Substitutions in a nanobody against a phage terminase small subunit

The target is the P27 family phage terminase small subunit from Vibrio cholerae: MAKITAISSLENAPKTMEKHQIITGFYKELLQACEHIKTVTESDRIAAMMIAEQYFIYRHAFLSLFDQETGQPMVTYERIGDNGEPIIKPNPAIKVVDDTNKRIMAGLEQMGLTPKARKQVEKLEAEKESALLKFLKGD

The starting nanobody, numbered sequentially along its chain, is: QVQLVESGGALVQPGGSLRLSCAASGFTVGFFEMRWYRQAPGKEREWVAGMGPLGVSTSYEDSVKGRFTISRDDARNTVYLQMNSLKPEDTAVYYCNVWDLPDYWGQGTQVTVSS

A model of the two together, with the target as the first chain:
Amino acid sequence: MAKITAISSLENAPKTMEKHQIITGFYKELLQACEHIKTVTESDRIAAMMIAEQYFIYRHAFLSLFDQETGQPMVTYERIGDNGEPIIKPNPAIKVVDDTNKRIMAGLEQMGLTPKARKQVEKLEAEKESALLKFLKGD
Amino acid sequence: QVQLVESGGALVQPGGSLRLSCAASGFTVGFFEMRWYRQAPGKEREWVAGMGPLGVSTSYEDSVKGRFTISRDDARNTVYLQMNSLKPEDTAVYYCNVWDLPDYWGQGTQVTVSS
């Protein structure tokens, strides 16, 4: 039986997860987070799936920044220049990580799941409560 | 570069409480499964608690359920372990770890529960 999101007591859970396991796991986490703060709509489910697909790309690119055997950072690579000299270039996955991070964060914001979005909701609720109290006192 | 710095360990009496912190840099803690482990002298490191991406899914080793709580502060990129009703058997060095990047371990933080 394959688990889609692995929080487990096993110290050395397998590192190789299939694409659908990663996407479905993050999707479920997103929907659970939404259920804590609102009634989940079909628009939320569509957004959650799109964000989860970006999360897969993000995760894949981020992990490719590390050597699978040693864990050492692979943020650069070397290639041979036109004159035979070594040239050090940034790993292209760095831009993928940055771009997908931004897309995921924007999606979380739209769904009300970032600390910024939560603080904005809390602020508006406090303002409504204060206005209601003022009205009820008739002052 | 990935760094994990644990803090908050102390000497406490049985029944006491502590909150451990794991300050992370080089990655977003909310996008990964974050875990706490502990290692008592002469024993192998054992898993204590875990928190999935986005912080909704949590899981605990049976001996700490109901006493320990994993949480995080995304603004500080920090994971916490609140430890209540501490027992002498909780004495250990505590480590945080990213499940997806298991080779990154800090120095840990010593928790000692003793009268």
């Amino acid at each position: 039986m394959a688990k889609i999101t692995a929080i487990s007591s096993l110290e050395n859970a397998p590192k190789t997860m299939e694409k659908h396991q990663i996407i479905t796991g993050f999707y479920k986490e997103l929907l659970q987070a939404c259920e804590h703060i609102k009634t989940v709509t079909e628009s939320d489910r569509i957004a959650a799936m799109m964000i989860a697909e970006q999360y897969f790309i993000y995760r894949h690119a981020f992990l490719s920044l590390f050597d699978q055997e040693t864990g050492q950072p692979m943020v650069t690579y070397e290639r041979i220049g036109d004159n035979g000299e070594p040239i050090i270039k940034p790993n292209p996955a760095i831009k993928v990580v940055d771009d997908t991070n931004k897309r995921i964060m924007a999606g979380l914001e739209q769904m009300g799941l970032t600390p910024k979005a939560r603080k904005q909701v809390e602020k508006l609720e406090a303002e409504k409560e204060s206005a209601l109290l003022k009205f009820l006192k008739g002052d | 570069q990935v760094q994990l710095v644990e803090s908050g360990g102390a000497l406490v009496q049985p029944g006491g409480s502590l909150r451990l912190s794991c300050a992370a840099s080089g990655f977003t803690v909310g996008f990964f499964e974050m875990r706490w482990y502990r290692q008592a002298p002469g024993k192998e490191r054992e898993w204590v608690a875990g928190m999935g991406p986005l912080g909704v899914s949590t899981s605990y080793e049976d001996s700490v359920k109901g006493r320990f709580t994993i949480s995080r502060d995304d603004a500080r990129n920090t994971v916490y372990l609140q430890m209540n009703s501490l027992k002498p058997e909780d004495t250990a060095v505590y480590y945080c770890n990213v499940w997806d990047l298991p080779d990154y371990w800090g120095q840990g933080t010593q928790v000692t529960v003793s009268s």

Every structure and effect on binding described here is a computed prediction, and none has been measured.

It seems from the prediction that E33R/D100N, placed in the starting design, is unfavorable to binding. In the start, E33 in CDR1 rests against the target's I7, and D100 in CDR3 forms a salt bridge with the target's R59. The variant has no reliable pose. Reversing one charge and removing another may suit this surface poorly, but the two effects cannot be separated.

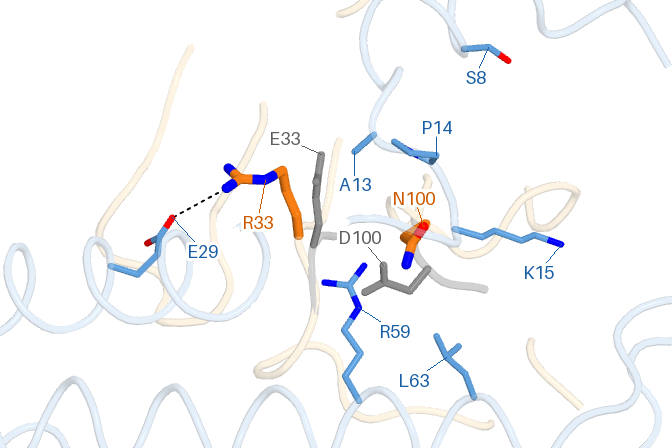
E33R/D100N near target residues P14, E29 and R59, with old side chains gray, new ones orange and the target's residues blue. Dashes in these pictures mark polar contacts in a single prediction; the text goes by what most predictions agree on, which may be fewer bonds.

L54R gives a worse predicted binder. This CDR2 leucine lies against the target's F26, E29 and L30, and with arginine the model cannot place the binder convincingly. Although E29 offers an opposite charge, the patch is largely hydrophobic and probably resists burying a guanidinium group.

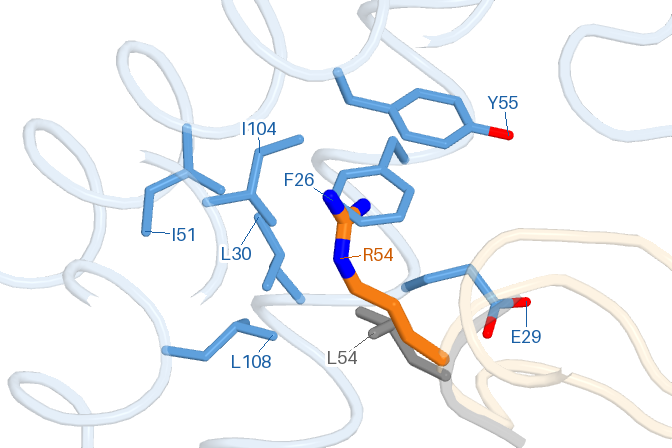
L54R, laid onto the earlier pose, near target residues F26, E29 and L30.

With Y104P, the binder's modelled hold on the target is essentially unchanged. The CDR3 tyrosine leans on the target's F66 and hydrogen-bonds to the backbone of G71. Proline makes no lasting contact, and the binder's L101 leaves F66 as the pose shifts. These contacts appear dispensable, and the start remains the best design so far.

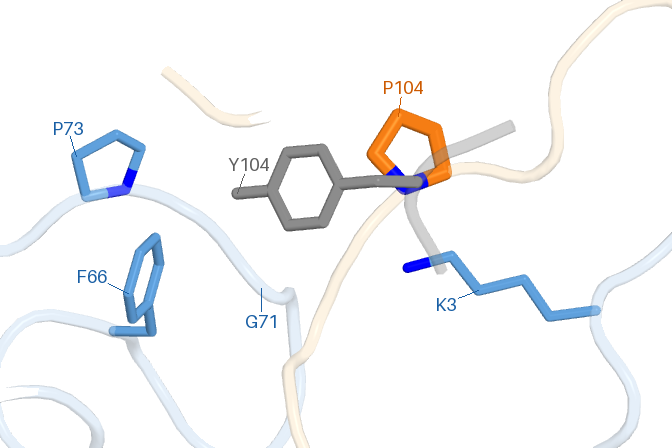
Y104P near target residues F66, G71 and P73.

Carrying V56L/D100Y, the binder is predicted to bind less readily. V56 in CDR2 sits against the target's Q32 and A33, with a backbone hydrogen bond to E29, while D100 pairs with R59. No trustworthy pose emerges, so either the bulkier leucine or the loss of the acid could be responsible.

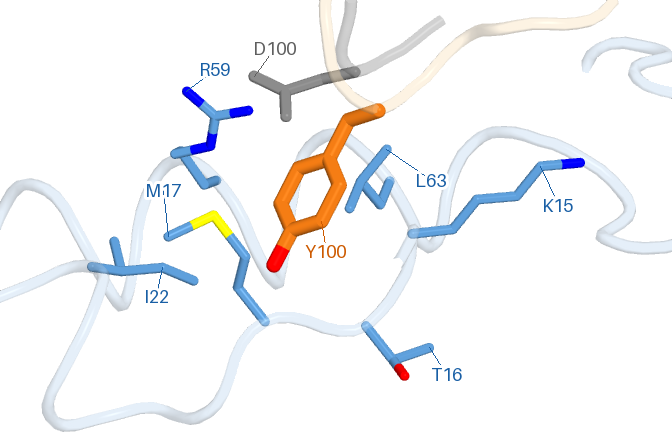
D100Y near target residues K15, R59 and L63.

As a result of D103Y, predicted affinity holds. The CDR3 aspartate has no stable partner, whereas tyrosine reaches the target's Q68 and hydrogen-bonds to its backbone. The binder also moves, taking its E33 off the target's I7 and its W99 off A13, which may cancel the gain.

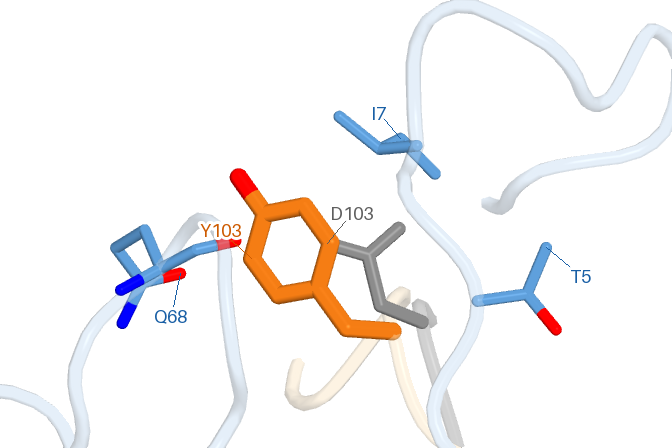
D103Y near target residues T5, I7 and Q68, with the old binder laid onto the new pose.

V56S, placed in the starting design, seems inconsequential for predicted binding. Serine gives up valine's contact with the target's Q32 and A33 but hydrogen-bonds to both the side chain and backbone of E29, while the binder's E33 slips off I7. Polar bonding plausibly makes up for lost packing in this pose.

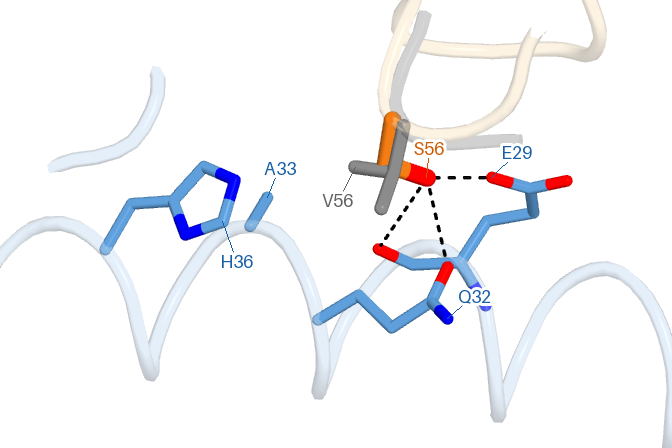
V56S near target residues E29, Q32 and A33.

S57K/L101Y makes a worse binder in the model. S57 in CDR2 hydrogen-bonds to the target's E29, and L101 in CDR3 nestles against F62, L63 and F66. Lysine might have paired with the glutamate, but the pose becomes too uncertain to show this or to say which substitution is at fault.

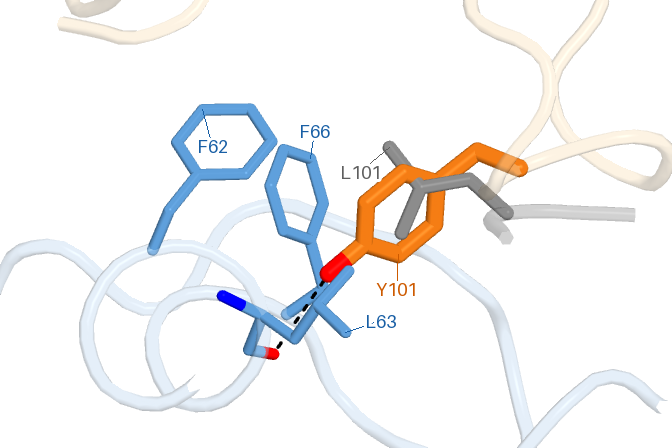
L101Y near target residues F62, L63 and F66.

With S57V/D103W, the predicted hold on the target tightens. V57 trades serine's hydrogen bond to the target's E29 for a backbone bond and packing against it. W103, replacing an unengaged aspartate, spreads over the target's F66, Q68, T70 and G71 and bonds to the Q68 backbone. In the shifted pose, the binder's L54 also gains a backbone bond to E29, while E33 leaves I7. Both substitutions add nonpolar contact, and neither can take sole credit. This is now the best design so far.

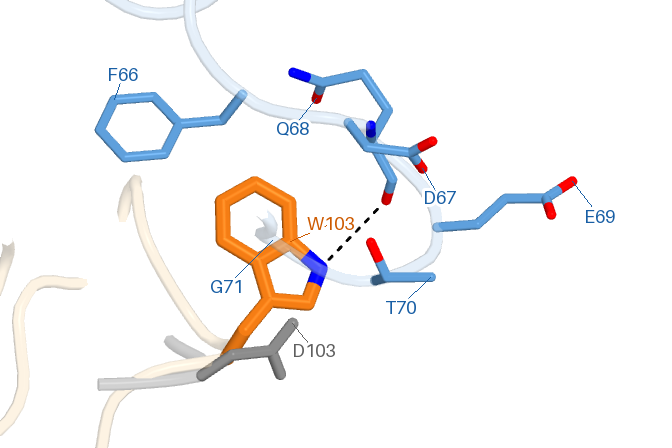
D103W beside the target loop from F66 to G71.

Given F32I as well, the binder is expected to bind more readily. The CDR1 phenylalanine lies on the target's Y58 and F62, while isoleucine only grazes Y58. The gain probably comes from the way the binder resettles: its F31 now packs against the target's Y55 and L108, and its P53 against Y55. The smaller side chain may permit this fit, despite the loss of the F31 backbone bond to Y55, the D100 salt bridge to R59 and the L101 contact with F62. F32I is carried forward.

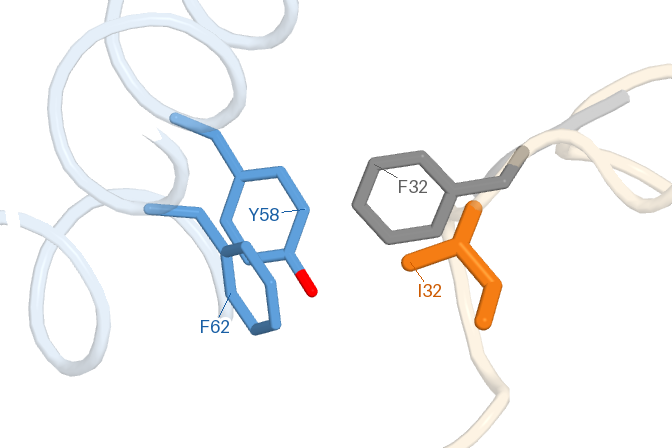
F32I near target residues Y58 and F62.

After S59N, computed affinity stays about where it was. By now this CDR2 serine has no persistent contact with the target, and asparagine finds none either, so exchanging small polar side chains presumably matters little.

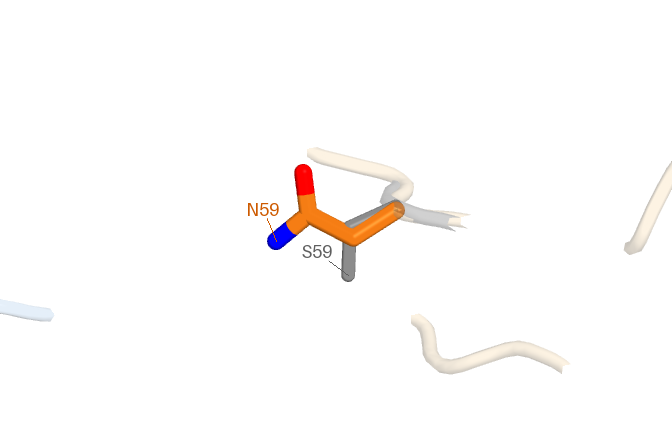
S59N, with the old binder laid onto the new pose and no target residue close enough to draw.

It seems that L101Y alone, placed in the best design so far, leaves predicted binding unaffected. Tyrosine keeps leucine's contact with the target's L63 and adds packing and a hydrogen bond with Q68, for no clear benefit. Its tolerance here casts suspicion on S57K in the earlier pair, although the surrounding design has since changed.

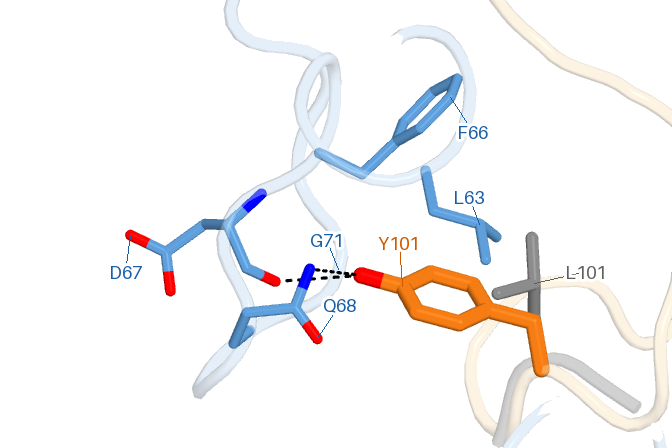
L101Y near target residues L63, F66 and Q68.

V56G yields a far worse predicted binder. Valine fits against the target's E29, Q32 and A33 and bonds to E29 through its backbone. Glycine merely brushes E29, and the neighboring V57 loses its own backbone bond to that residue. Glycine offers neither valine's packing nor serine's hydroxyl, and may also make the loop too flexible.

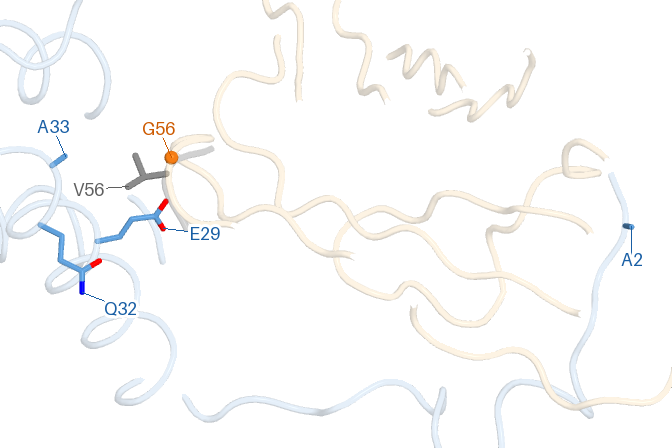
V56G near target residues E29, Q32 and A33.

With G50A/G52P, the modelled hold is much the same. Position 50 in CDR2 stays clear of the target, while P52 presses on the target's E29, which glycine hardly reached. The binder's I32 picks up F62, and its D100 regains R59 and touches L63, but V57 lets go of E29 and W99 of R59. The exchanges appear to balance, and the pair is not kept.

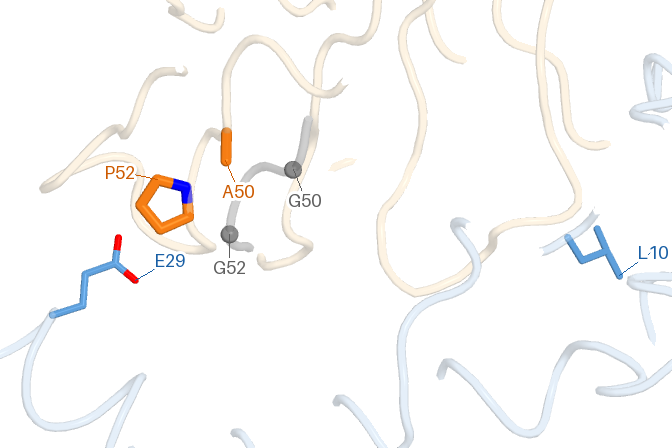
G50A/G52P near target residues L10 and E29.

Bearing F31E, the binder engages the target less readily in the prediction. This CDR1 phenylalanine sits among the target's Y55, Y58, N101, I104, M105 and L108. Glutamate only skims part of that pocket, and the binder's F27 and W103 come away from F62 and T70, respectively. A carboxylate is probably a poor replacement for a ring in such hydrophobic surroundings.

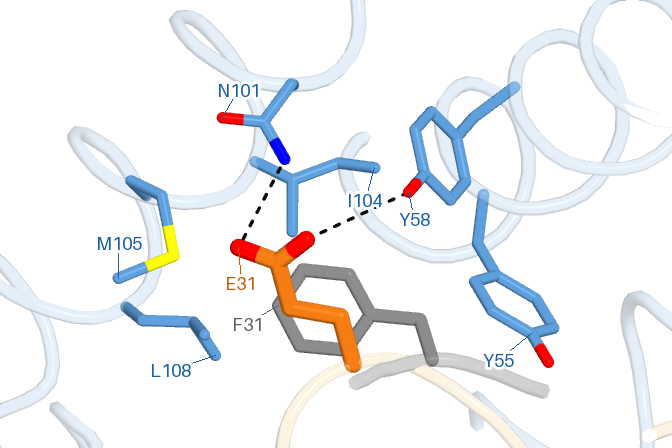
F31E among target residues Y55, Y58, N101, I104, M105 and L108.

As a result of W99D, predicted affinity increases. At this stage the CDR3 tryptophan hydrogen-bonds to the target's Y55 and lies across R59, F62 and L63. Aspartate keeps L63 and forms a salt bridge with R59, supplying the charge partner lost when D100 moved away. As the binder shifts, its V2 gains a backbone bond to the target's Q72, I32 reaches F62 and R35 reaches P14, though W103 leaves T70. Charge pairing and reseating may both contribute, and W99D joins the best design so far.

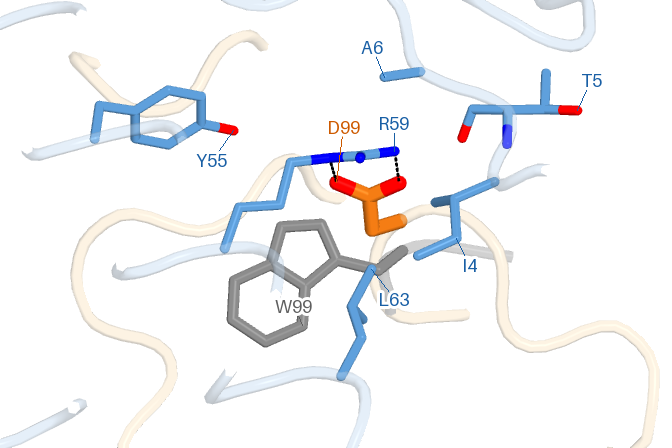
W99D near target residues Y55, R59 and L63, with the old binder laid onto the new pose.

W103M, placed in this design, appears unfavorable to predicted binding. Tryptophan now makes only glancing contact with the target's F66, and methionine does the same with G71, so direct contacts explain little. The binder's I32 gains Y58, but its V2 loses the bond to Q72, hinting that the large ring helps maintain the pose.

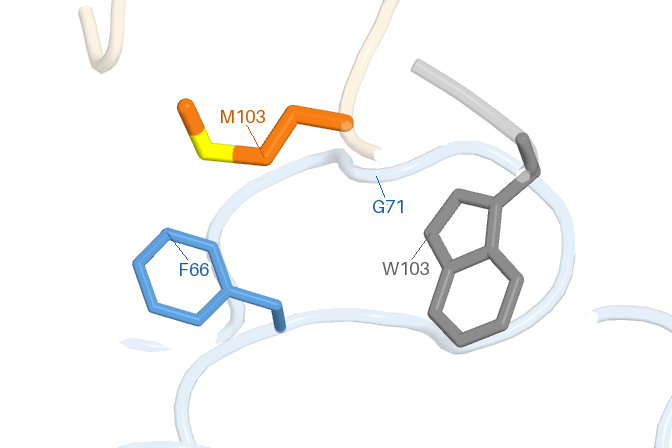
W103M near target residues F66 and G71, with the old binder laid onto the new pose.

V56S, revisited in the current design, gives a worse predicted binder. Valine now touches the target's V121 and E125 as well as E29, Q32 and A33, while serine keeps only a hydrogen bond to E29. The binder's I32 gains Y58, but its V2, R35 and W47 lose their contacts with Q72, P14 and N12, respectively. A substitution that was neutral earlier probably costs more now because valine has more packing to give up.

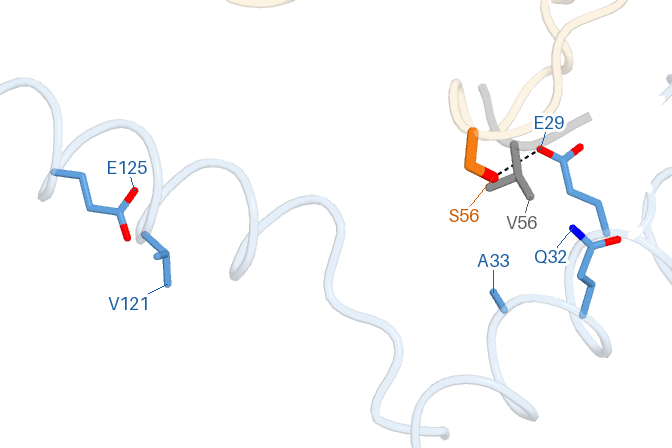
V56S near target residues E29, Q32, A33, V121 and E125.

The best design overall carries F32I/S57V/W99D/D103W. It is predicted to bind far better than the start, with moderate confidence in the modelled interface. Its sequence is: QVQLVESGGALVQPGGSLRLSCAASGFTVGFIEMRWYRQAPGKEREWVAGMGPLGVVTSYEDSVKGRFTISRDDARNTVYLQMNSLKPEDTAVYYCNVDDLPWYWGQGTQVTVSS

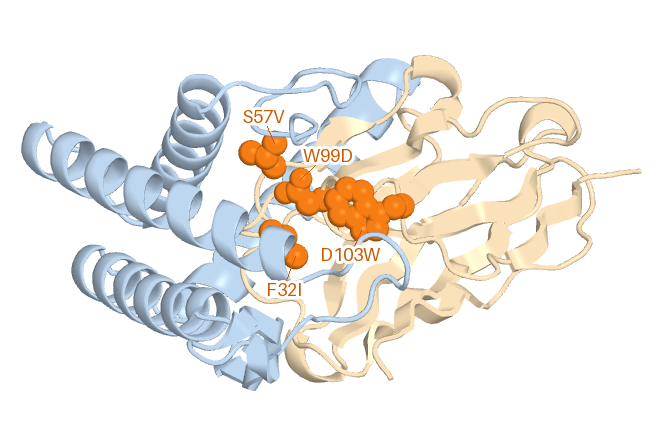
The whole final complex, with the target pale blue, the binder pale orange and side chains that differ from the start as orange spheres.

For this target, the predictions favor hydrophobic side chains at three binder positions: an aromatic ring at 31 in the pocket lined by the target's Y58, I104, M105 and L108, leucine at 54 against F26 and L30, and valine at 56 against Q32 and A33. The CDR2 backbone from 54 to 57 hydrogen-bonds to the target's E29, with valine at 57 retained as part of a pair. Isoleucine is preferred to phenylalanine at binder position 32, aspartate at 99 suits the target's R59, and tryptophan is preferred to methionine at 103 despite little direct contact in the final pose. Binder positions 59, 101 and 104 tolerated the single substitutions tried.

The predictions argue against charged side chains at binder positions 31 and 54, and against trimming 56 to glycine or, once it is well packed, to serine. Both pairs that removed D100 while it was paired with the target's R59 also fared worse, though neither isolates that loss. Added contacts alone do not reliably improve the prediction, so each substitution is best judged by how the whole binder settles.